The binder covers a largely nonpolar surface of a bacterial polyketide cyclase, formed mostly by loops and rich in phenylalanine, proline and valine. The structures and binding effects described here are all computed, and none of these binders has been made or assayed.

Target sequence: MHDFNAIAEAYMAAWNATDAESRAALIEKAFAADVRYRDPIMQGDSHAGIDALIAGVQGQFPGFRFTPKGDADGFDDTIRFSWALGPEGVASVIEGTDVCQIENGRLKTITGFLDKVPAR

Starting minibinder, 66 residues: MTRLERLMARLREILARMDPDSEIYGIARKFLEALERKAREPGYDPDSLFVRVAERVAELALAQVQ

Predicted structure:
């Protein structure tokens, strides 16, 4: 049985890493080498693609951090968890939920949904 | 004044009232700088997710001053 919260924590640690060397190590820990990430706005493949996605989001939303929203849950090799993105300790600005497949303790596929974005 | 110009003006006013050492000041400052660059680009979309997030940041920054 997987520790689903630990897997979600490793995912968010990678997304919150601003130092490129530390981020590379966290990506290797959390993601399969051939990972595929898809959401309604962005996509990325492999560790290099994930690194570029994270750097892009950090550049677009400077100072924002990902925080968990509730506990992760799952069954077999499927995990689901929710997150908030915004200035930590102030408010969530964007929220989402990821559904992922696990391979050898790492995330192999990630399908993201946006649950909350600022109104038009 | 355009919507983007009003947002930038609002952010400048809010920033002038904030503690410049606060984390939210730093965030709001960086968003203002990004908006200023965006305003100089032809074809910018004032309804983009980035602009909507910047409007939310302005609201959050104002709340910290009050």
């Amino acid at each position: 049985m997987h520790d689903f919260n630990a897997i979600a924590e490793a995912y968010m640690a990678a997304w919150n890493a601003t130092d490129a060397e530390s981020r590379a190590a966290l990506i290797e820990k959390a993601f399969a080498a051939d990972v595929r990430y898809r959401d309604p706005i962005m996509q990325g493949d492999s560790h290099a693609g994930i690194d570029a996605l994270i750097a892009g989001v950090q550049g677009q939303f400077p100072g924002f951090r990902f925080t968990p929203k509730g506990d992760a849950d799952g069954f077999d090799d499927t995990i689901r968890f929710s997150w908030a993105l915004g200035p930590e300790g102030v408010a969530s600005v964007i929220e989402g939920t990821d559904v992922c497949q696990i391979e050898n303790g790492r995330l192999k596929t990630i399908t993201g949904f946006l649950d909350k974005v600022p109104a038009r | 004044m355009t919507r983007l110009e009003r947002l930038m003006a609002r952010l400048r006013e809010i920033l002038a009232r904030m503690d410049p050492d606060s984390e939210i000041y730093g965030i709001a400052r960086k968003f203002l700088e990004a908006l200023e660059r965006k305003a100089r680009e032809p074809g910018y979309d004032p309804d983009s997710l980035f602009v909507r997030v910047a409007e939310r940041v302005a609201e959050l920054a104002l709340a910290q001053v009050q």

Binder helix 2 lies against target residues Phe61 to Phe64 and Pro87. Helix 3 shares those phenylalanines and reaches the target's Val93, Ile94 and tail, Val117 to Arg120. Each variant is compared with the template, the best design so far.

## Variant 1

Q: What does I24M do in helix 2?

A: It is expected to enhance affinity, and this variant becomes the template. Methionine rests on the target's Pro87, as isoleucine does, while binder Leu49 loses contact with target Phe61. The longer, flexible side chain may settle better against the proline.

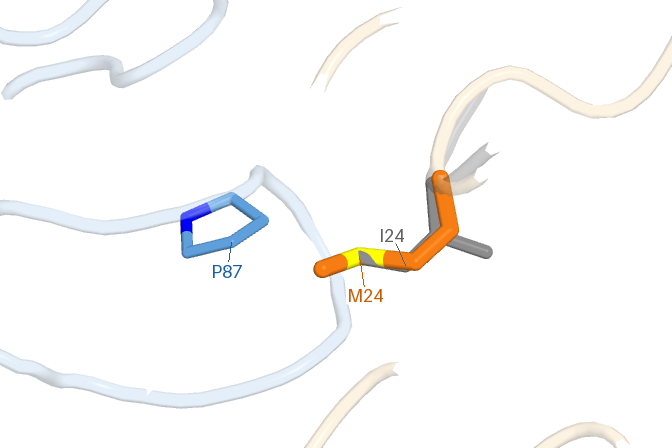
I24M beside target Pro87, with the old side chain gray, the new one orange and the target blue. Each close-up shows one of several predicted models, with close polar atoms joined by dashes; the text goes by what most predictions agree on, which may be fewer bonds.

## Variant 2

Q: Does R40Q, in helix 2, matter?

A: Predicted affinity is about the same, so the template stays. Neither side chain holds a lasting contact with the target, which probably explains the indifference.

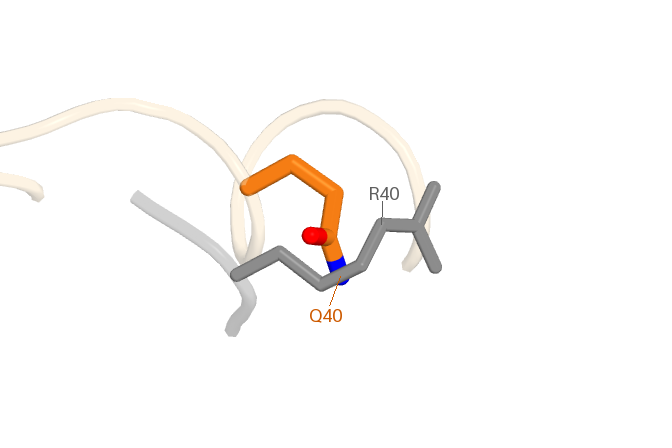
R40Q, with no target residue near enough to draw.

## Variant 3

Q: How does K30Q+F31L+V53I fare?

A: Predicted affinity is far lower, and the binder cannot be placed reliably. In the template, Lys30 touches target Pro62, while Phe31 and Val53 both meet target Phe61 and Phe64. Reshaping this nonpolar cluster may spoil the fit, but no single change can be blamed.

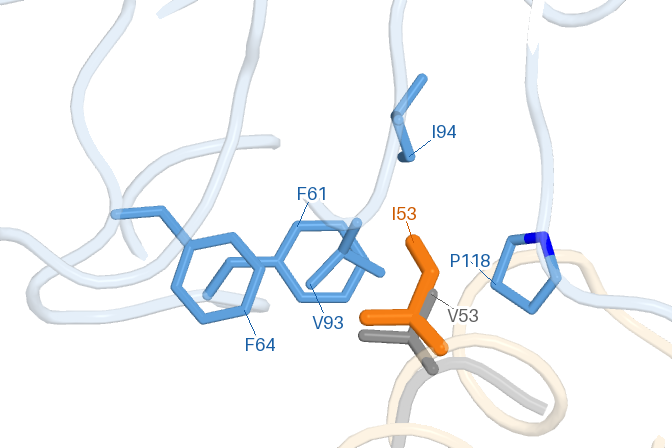
V53I among target Phe61, Phe64, Val93, Ile94 and Pro118.

## Variant 4

Q: What follows from I27A+A34K+V53I?

A: The predicted effect is strongly negative, with no dependable bound structure. Alanine shortens a side chain that lies on target Gly63 and Pro87, lysine adds charge at a previously unengaged position, and isoleucine enlarges the well-surrounded Val53. Any of these could contribute.

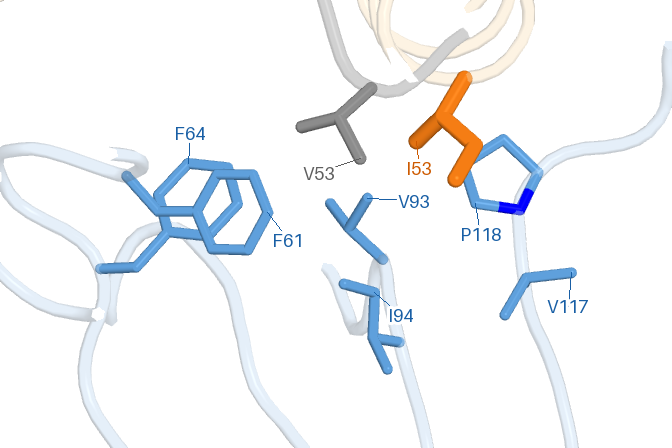
V53I laid onto the template's pose, with target Phe61, Phe64, Val93, Ile94, Val117 and Pro118.

## Variant 5

Q: And K30R+F31L+L49G?

A: This set is expected to reduce affinity sharply, and the binding mode becomes uncertain. Arginine keeps the charge near target Pro62, but the binder loses its Phe31 ring and the Leu49 side chain that touches target Val117. Glycine may also loosen helix 3.

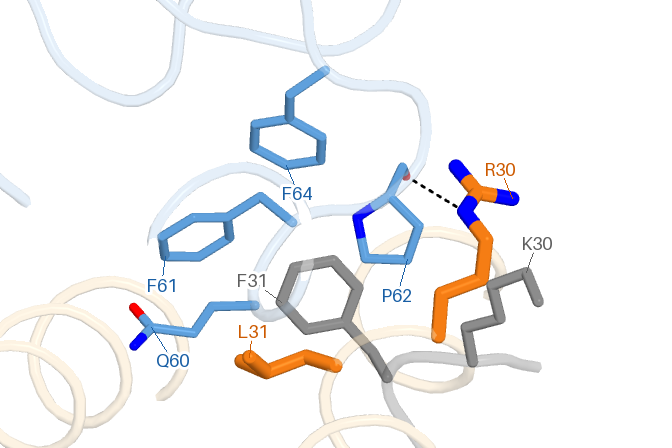
F31L+K30R near target Gln60, Phe61, Pro62 and Phe64.

## Variant 6

Q: What does F31L do alone?

A: Predicted affinity is far lower. The binder's phenylalanine nestles against target Phe61, Pro62 and Phe64, whereas leucine only grazes Gln60 and Pro62. Binder Leu60 also loses target Pro87 and Ala91, and binder Glu23 comes near the like-charged target Glu88. The broad aromatic ring appears to seat the binder in a way leucine cannot.

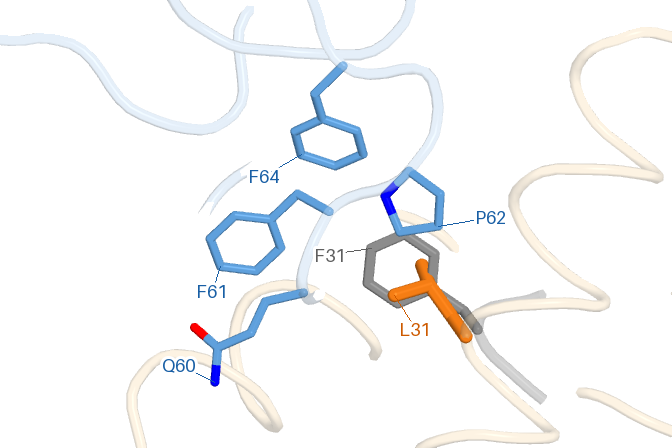
F31L with target Gln60, Phe61, Pro62 and Phe64.

## Variant 7

Q: Where does K30H+L49M+L60V lead?

A: The predicted effect is strongly negative. His30 adds a hydrogen bond to the backbone of target Gly59, and Met49 keeps the contact with target Val117. However, Val60 retains target Val90 but loses Pro87 and Ala91, and binder Phe31 leaves target Pro62. Lost packing plausibly outweighs the new bond.

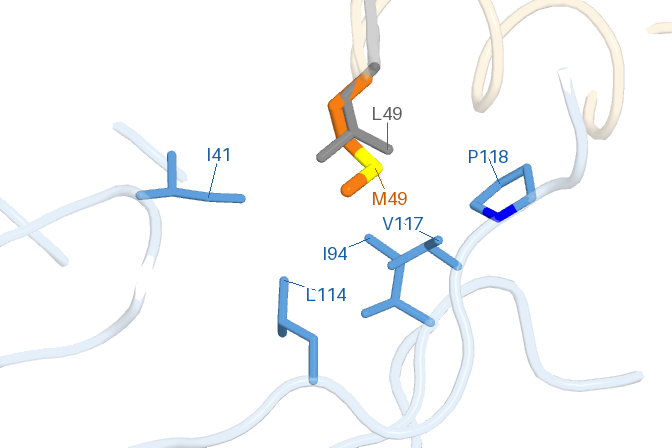
L49M near target Ile41, Ile94, Leu114, Val117 and Pro118.

## Variant 8

Q: What comes of A34L in helix 2?

A: Predicted affinity is higher, and the change enters the template. Alanine makes no stable contact, but leucine reaches target Pro62, probably extending the nonpolar patch around binder Phe31. Binder Arg52 also picks up target Ala119.

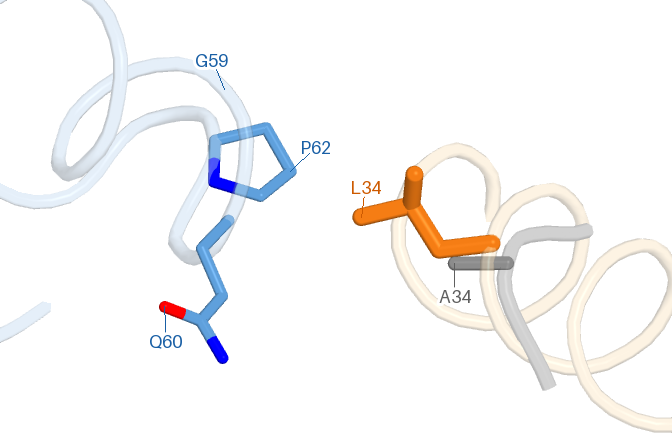
A34L beside target Gly59, Gln60 and Pro62.

## Variant 9

Q: How does R29K+F50P+R56T compare?

A: The predicted effect is roughly neutral, and the template is kept. Position 29 stays off the target. Pro50 only brushes target Gln60 and Phe61, where phenylalanine leans on Gln60, and Thr56 keeps target Val93 but loses Pro118. The original side chains seem dispensable, at least in this combination.

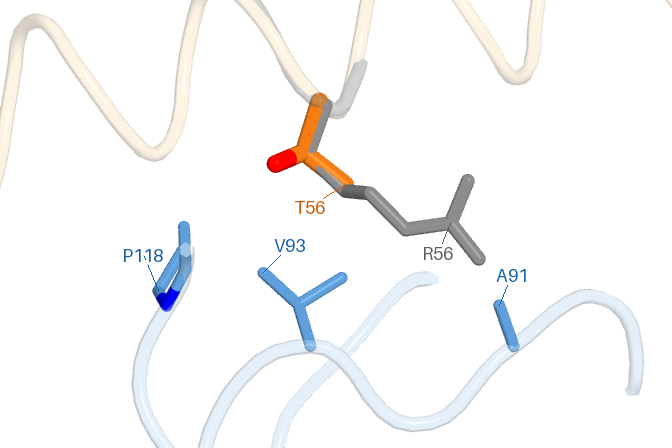
R56T with target Ala91, Val93 and Pro118.

## Variant 10

Q: What about I27L+F31L+V53I?

A: It is expected to reduce affinity greatly, and no trustworthy pose emerges. The changes stay nonpolar but reshape the face covering target Phe61 to Phe64. F31L could suffice, given variant 6, so the cost of the others is unknown.

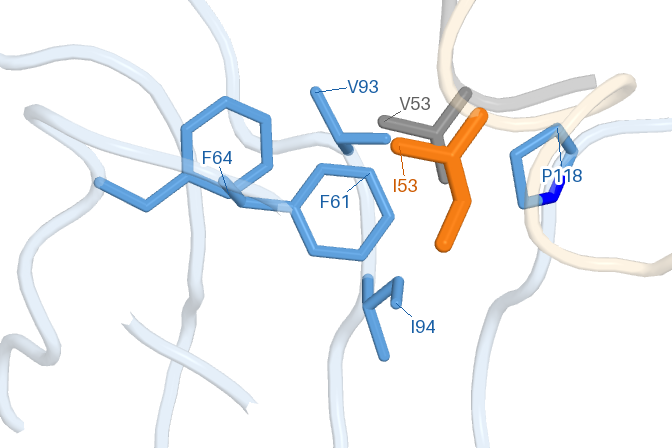
V53I against target Phe61, Phe64, Val93, Ile94 and Pro118.

## Variant 11

Q: What does V53L do by itself in helix 3?

A: Predicted affinity is far lower, with the binder's placement unresolved. Valine fits among target Phe61, Phe64, Val93, Ile94 and Pro118. Leucine is longer and branches differently, so it probably overfills that hollow.

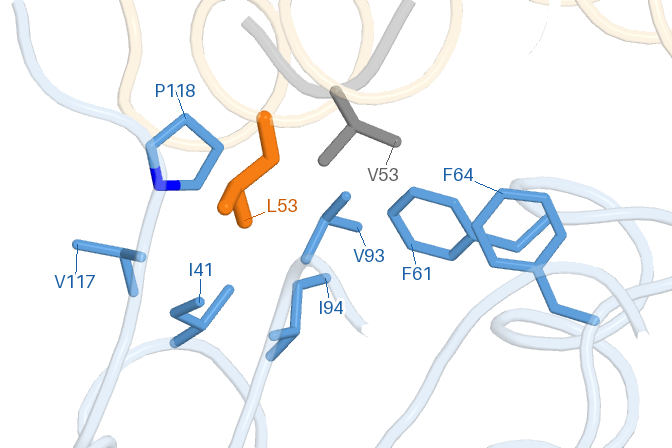
V53L amid target Ile41, Phe61, Phe64, Val93, Ile94, Val117 and Pro118.

## Variant 12

Q: And the neighbouring change, R52T?

A: The predicted effect is strongly negative, leaving no reliable complex. The template's arginine hydrogen-bonds to the backbone of target Pro118 and lies along Ala119 and Arg120. Threonine is polar but probably too short to do the same.

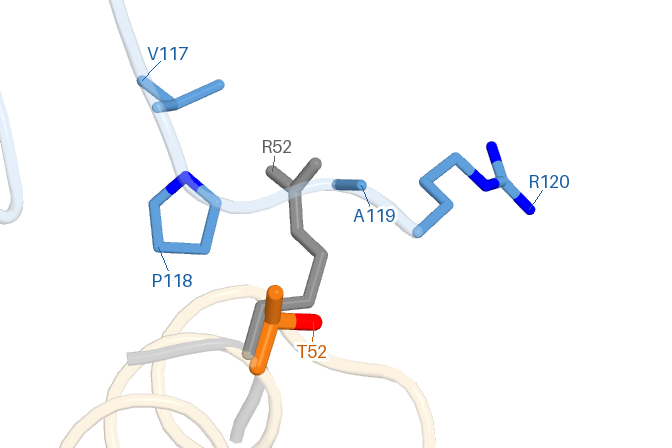
R52T laid onto the template's pose, beside target Val117, Pro118, Ala119 and Arg120.

## Variant 13

Q: How does a ring fare there, in R52F?

A: Predicted affinity is again far lower, and the pose is uncertain. Phenylalanine offers bulk, but its side chain cannot hydrogen-bond to the backbone of target Pro118. Together, these replacements suggest that the position needs both reach and a donor.

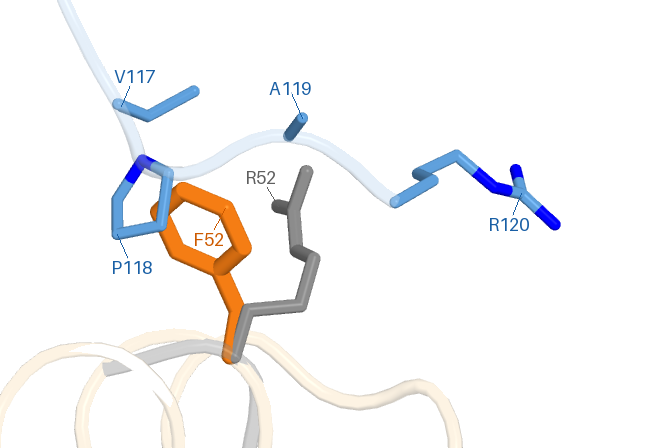
R52F laid onto the template's pose, with target Val117 to Arg120.

## Variant 14

Q: What happens with K30L in helix 2?

A: Predicted affinity is essentially unchanged, and the template stands. Leucine touches target Pro62 as lysine does, though binder Arg52 loses target Ala119. Lysine's hydrocarbon stem may matter more here than its charge.

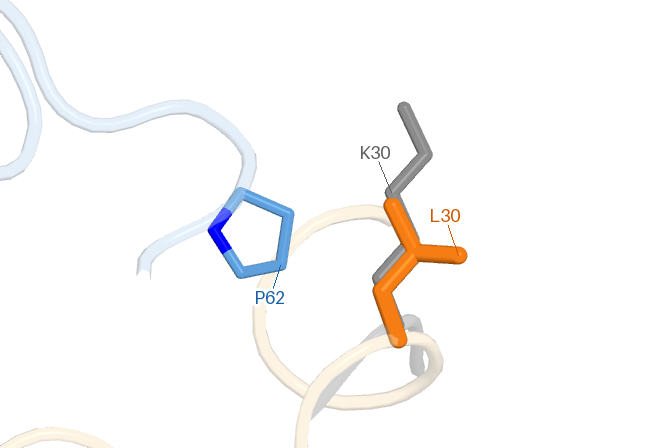
K30L beside target Pro62.

## Variant 15

Q: What is the effect of E23K+E41I+R56A?

A: The set is expected to enhance affinity, and all three changes join the template. Unlike the unengaged glutamate, Lys23 forms a salt bridge with target Glu88. Binder position 41, in a loop, stays clear of the target, and Ala56 keeps target Pro118 but gives up Val93. Binder Phe50 gains target Phe61, while Arg52 loses target Ala119. The charge reversal is a plausible cause, but it is not isolated.

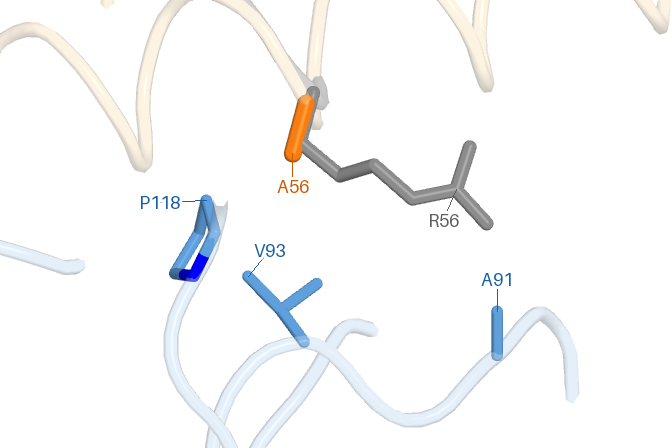
R56A near target Ala91, Val93 and Pro118.

## Variant 16

Q: How does K30I fare?

A: Predicted affinity is far lower. Isoleucine still touches target Pro62, so the contacts do not explain the drop. Since the previous template tolerates leucine, isoleucine's branching next to the backbone may suit this helix poorly.

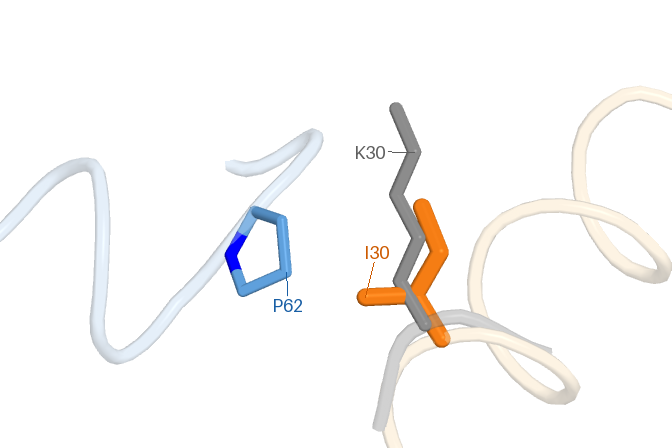
K30I beside target Pro62.

## Variant 17

Q: What results from M24Q+I27L+E55N?

A: The predicted effect is strongly negative. Polar Gln24 gives up methionine's contacts with target Pro87 and Val90, Leu27 keeps Pro87 but loses target Gly63, and position 55 remains unengaged. Binder Leu49 gains target Ile94, but the salt bridge to target Glu88 disappears, as does binder Leu60's contact with target Ala91. A looser hold on the target's Pro87 loop may be responsible.

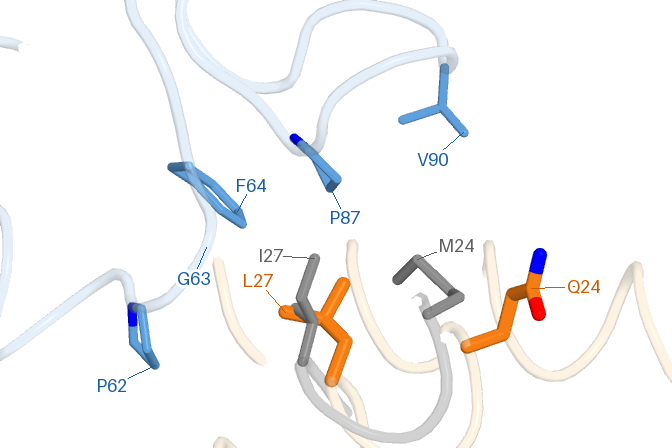
I27L+M24Q with target Pro62, Gly63, Phe64, Pro87 and Val90.

## Variant 18

Q: What does L49F+F50A+E55L do in helix 3?

A: It is expected to reduce affinity, so the template stays. Phe49 reaches beyond target Val117 to Ile41, Phe61, Ile94 and Pro118. Yet Ala50 loses target Phe61 and merely skims Gln60, and position 55 still makes no lasting contact. Binder Lys23 trades its salt bridge for a hydrogen bond to target Glu88's backbone, while binder Arg52 and Val53 lose packing against target Pro118 and Val93, respectively. The new contacts apparently fail to repay these losses.

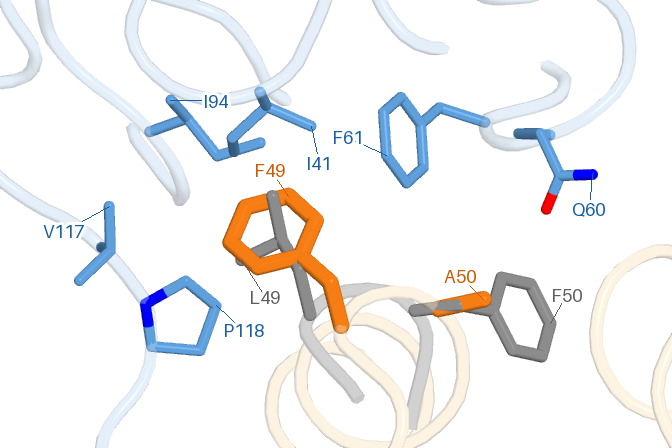
L49F+F50A near target Ile41, Gln60, Phe61, Ile94, Val117 and Pro118.

## The resulting design

The best design is variant 15, carrying E23K+I24M+A34L+E41I+R56A. Its predicted affinity is far higher than the starting design's, and its interface is modelled with confidence.

Final sequence: MTRLERLMARLREILARMDPDSKMYGIARKFLELLERKARIPGYDPDSLFVRVAEAVAELALAQVQ

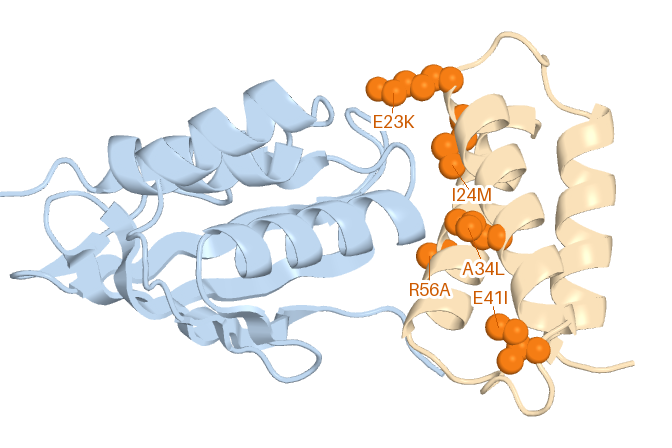
The final complex, with the target pale blue, the binder pale orange and side chains that differ from the start as orange spheres.

The predictions favor a closely fitted nonpolar centre, with aromatic Phe31 and compact Val53 on the target's Phe61 and Phe64. Around it, binder Met24, Ile27 and Leu60 cover the target's Pro87 loop, and Leu34 meets target Pro62. At the edges, they favor Arg52 as a long hydrogen-bond donor to the target's tail and, less certainly, Lys23 opposite target Glu88. The final model also has binder Lys38 hydrogen-bonding to target Gln60, though no variant probes it.

Binder positions 29, 40, 41 and 56 appear tolerant, and position 30 accepts lysine or leucine. The predictions argue against isoleucine at 30, leucine at 31 or 53, and threonine or phenylalanine at 52. On the weaker evidence of combined changes, they also discourage isoleucine at 53, a polar residue at 24, and shorter side chains at 27 or 60.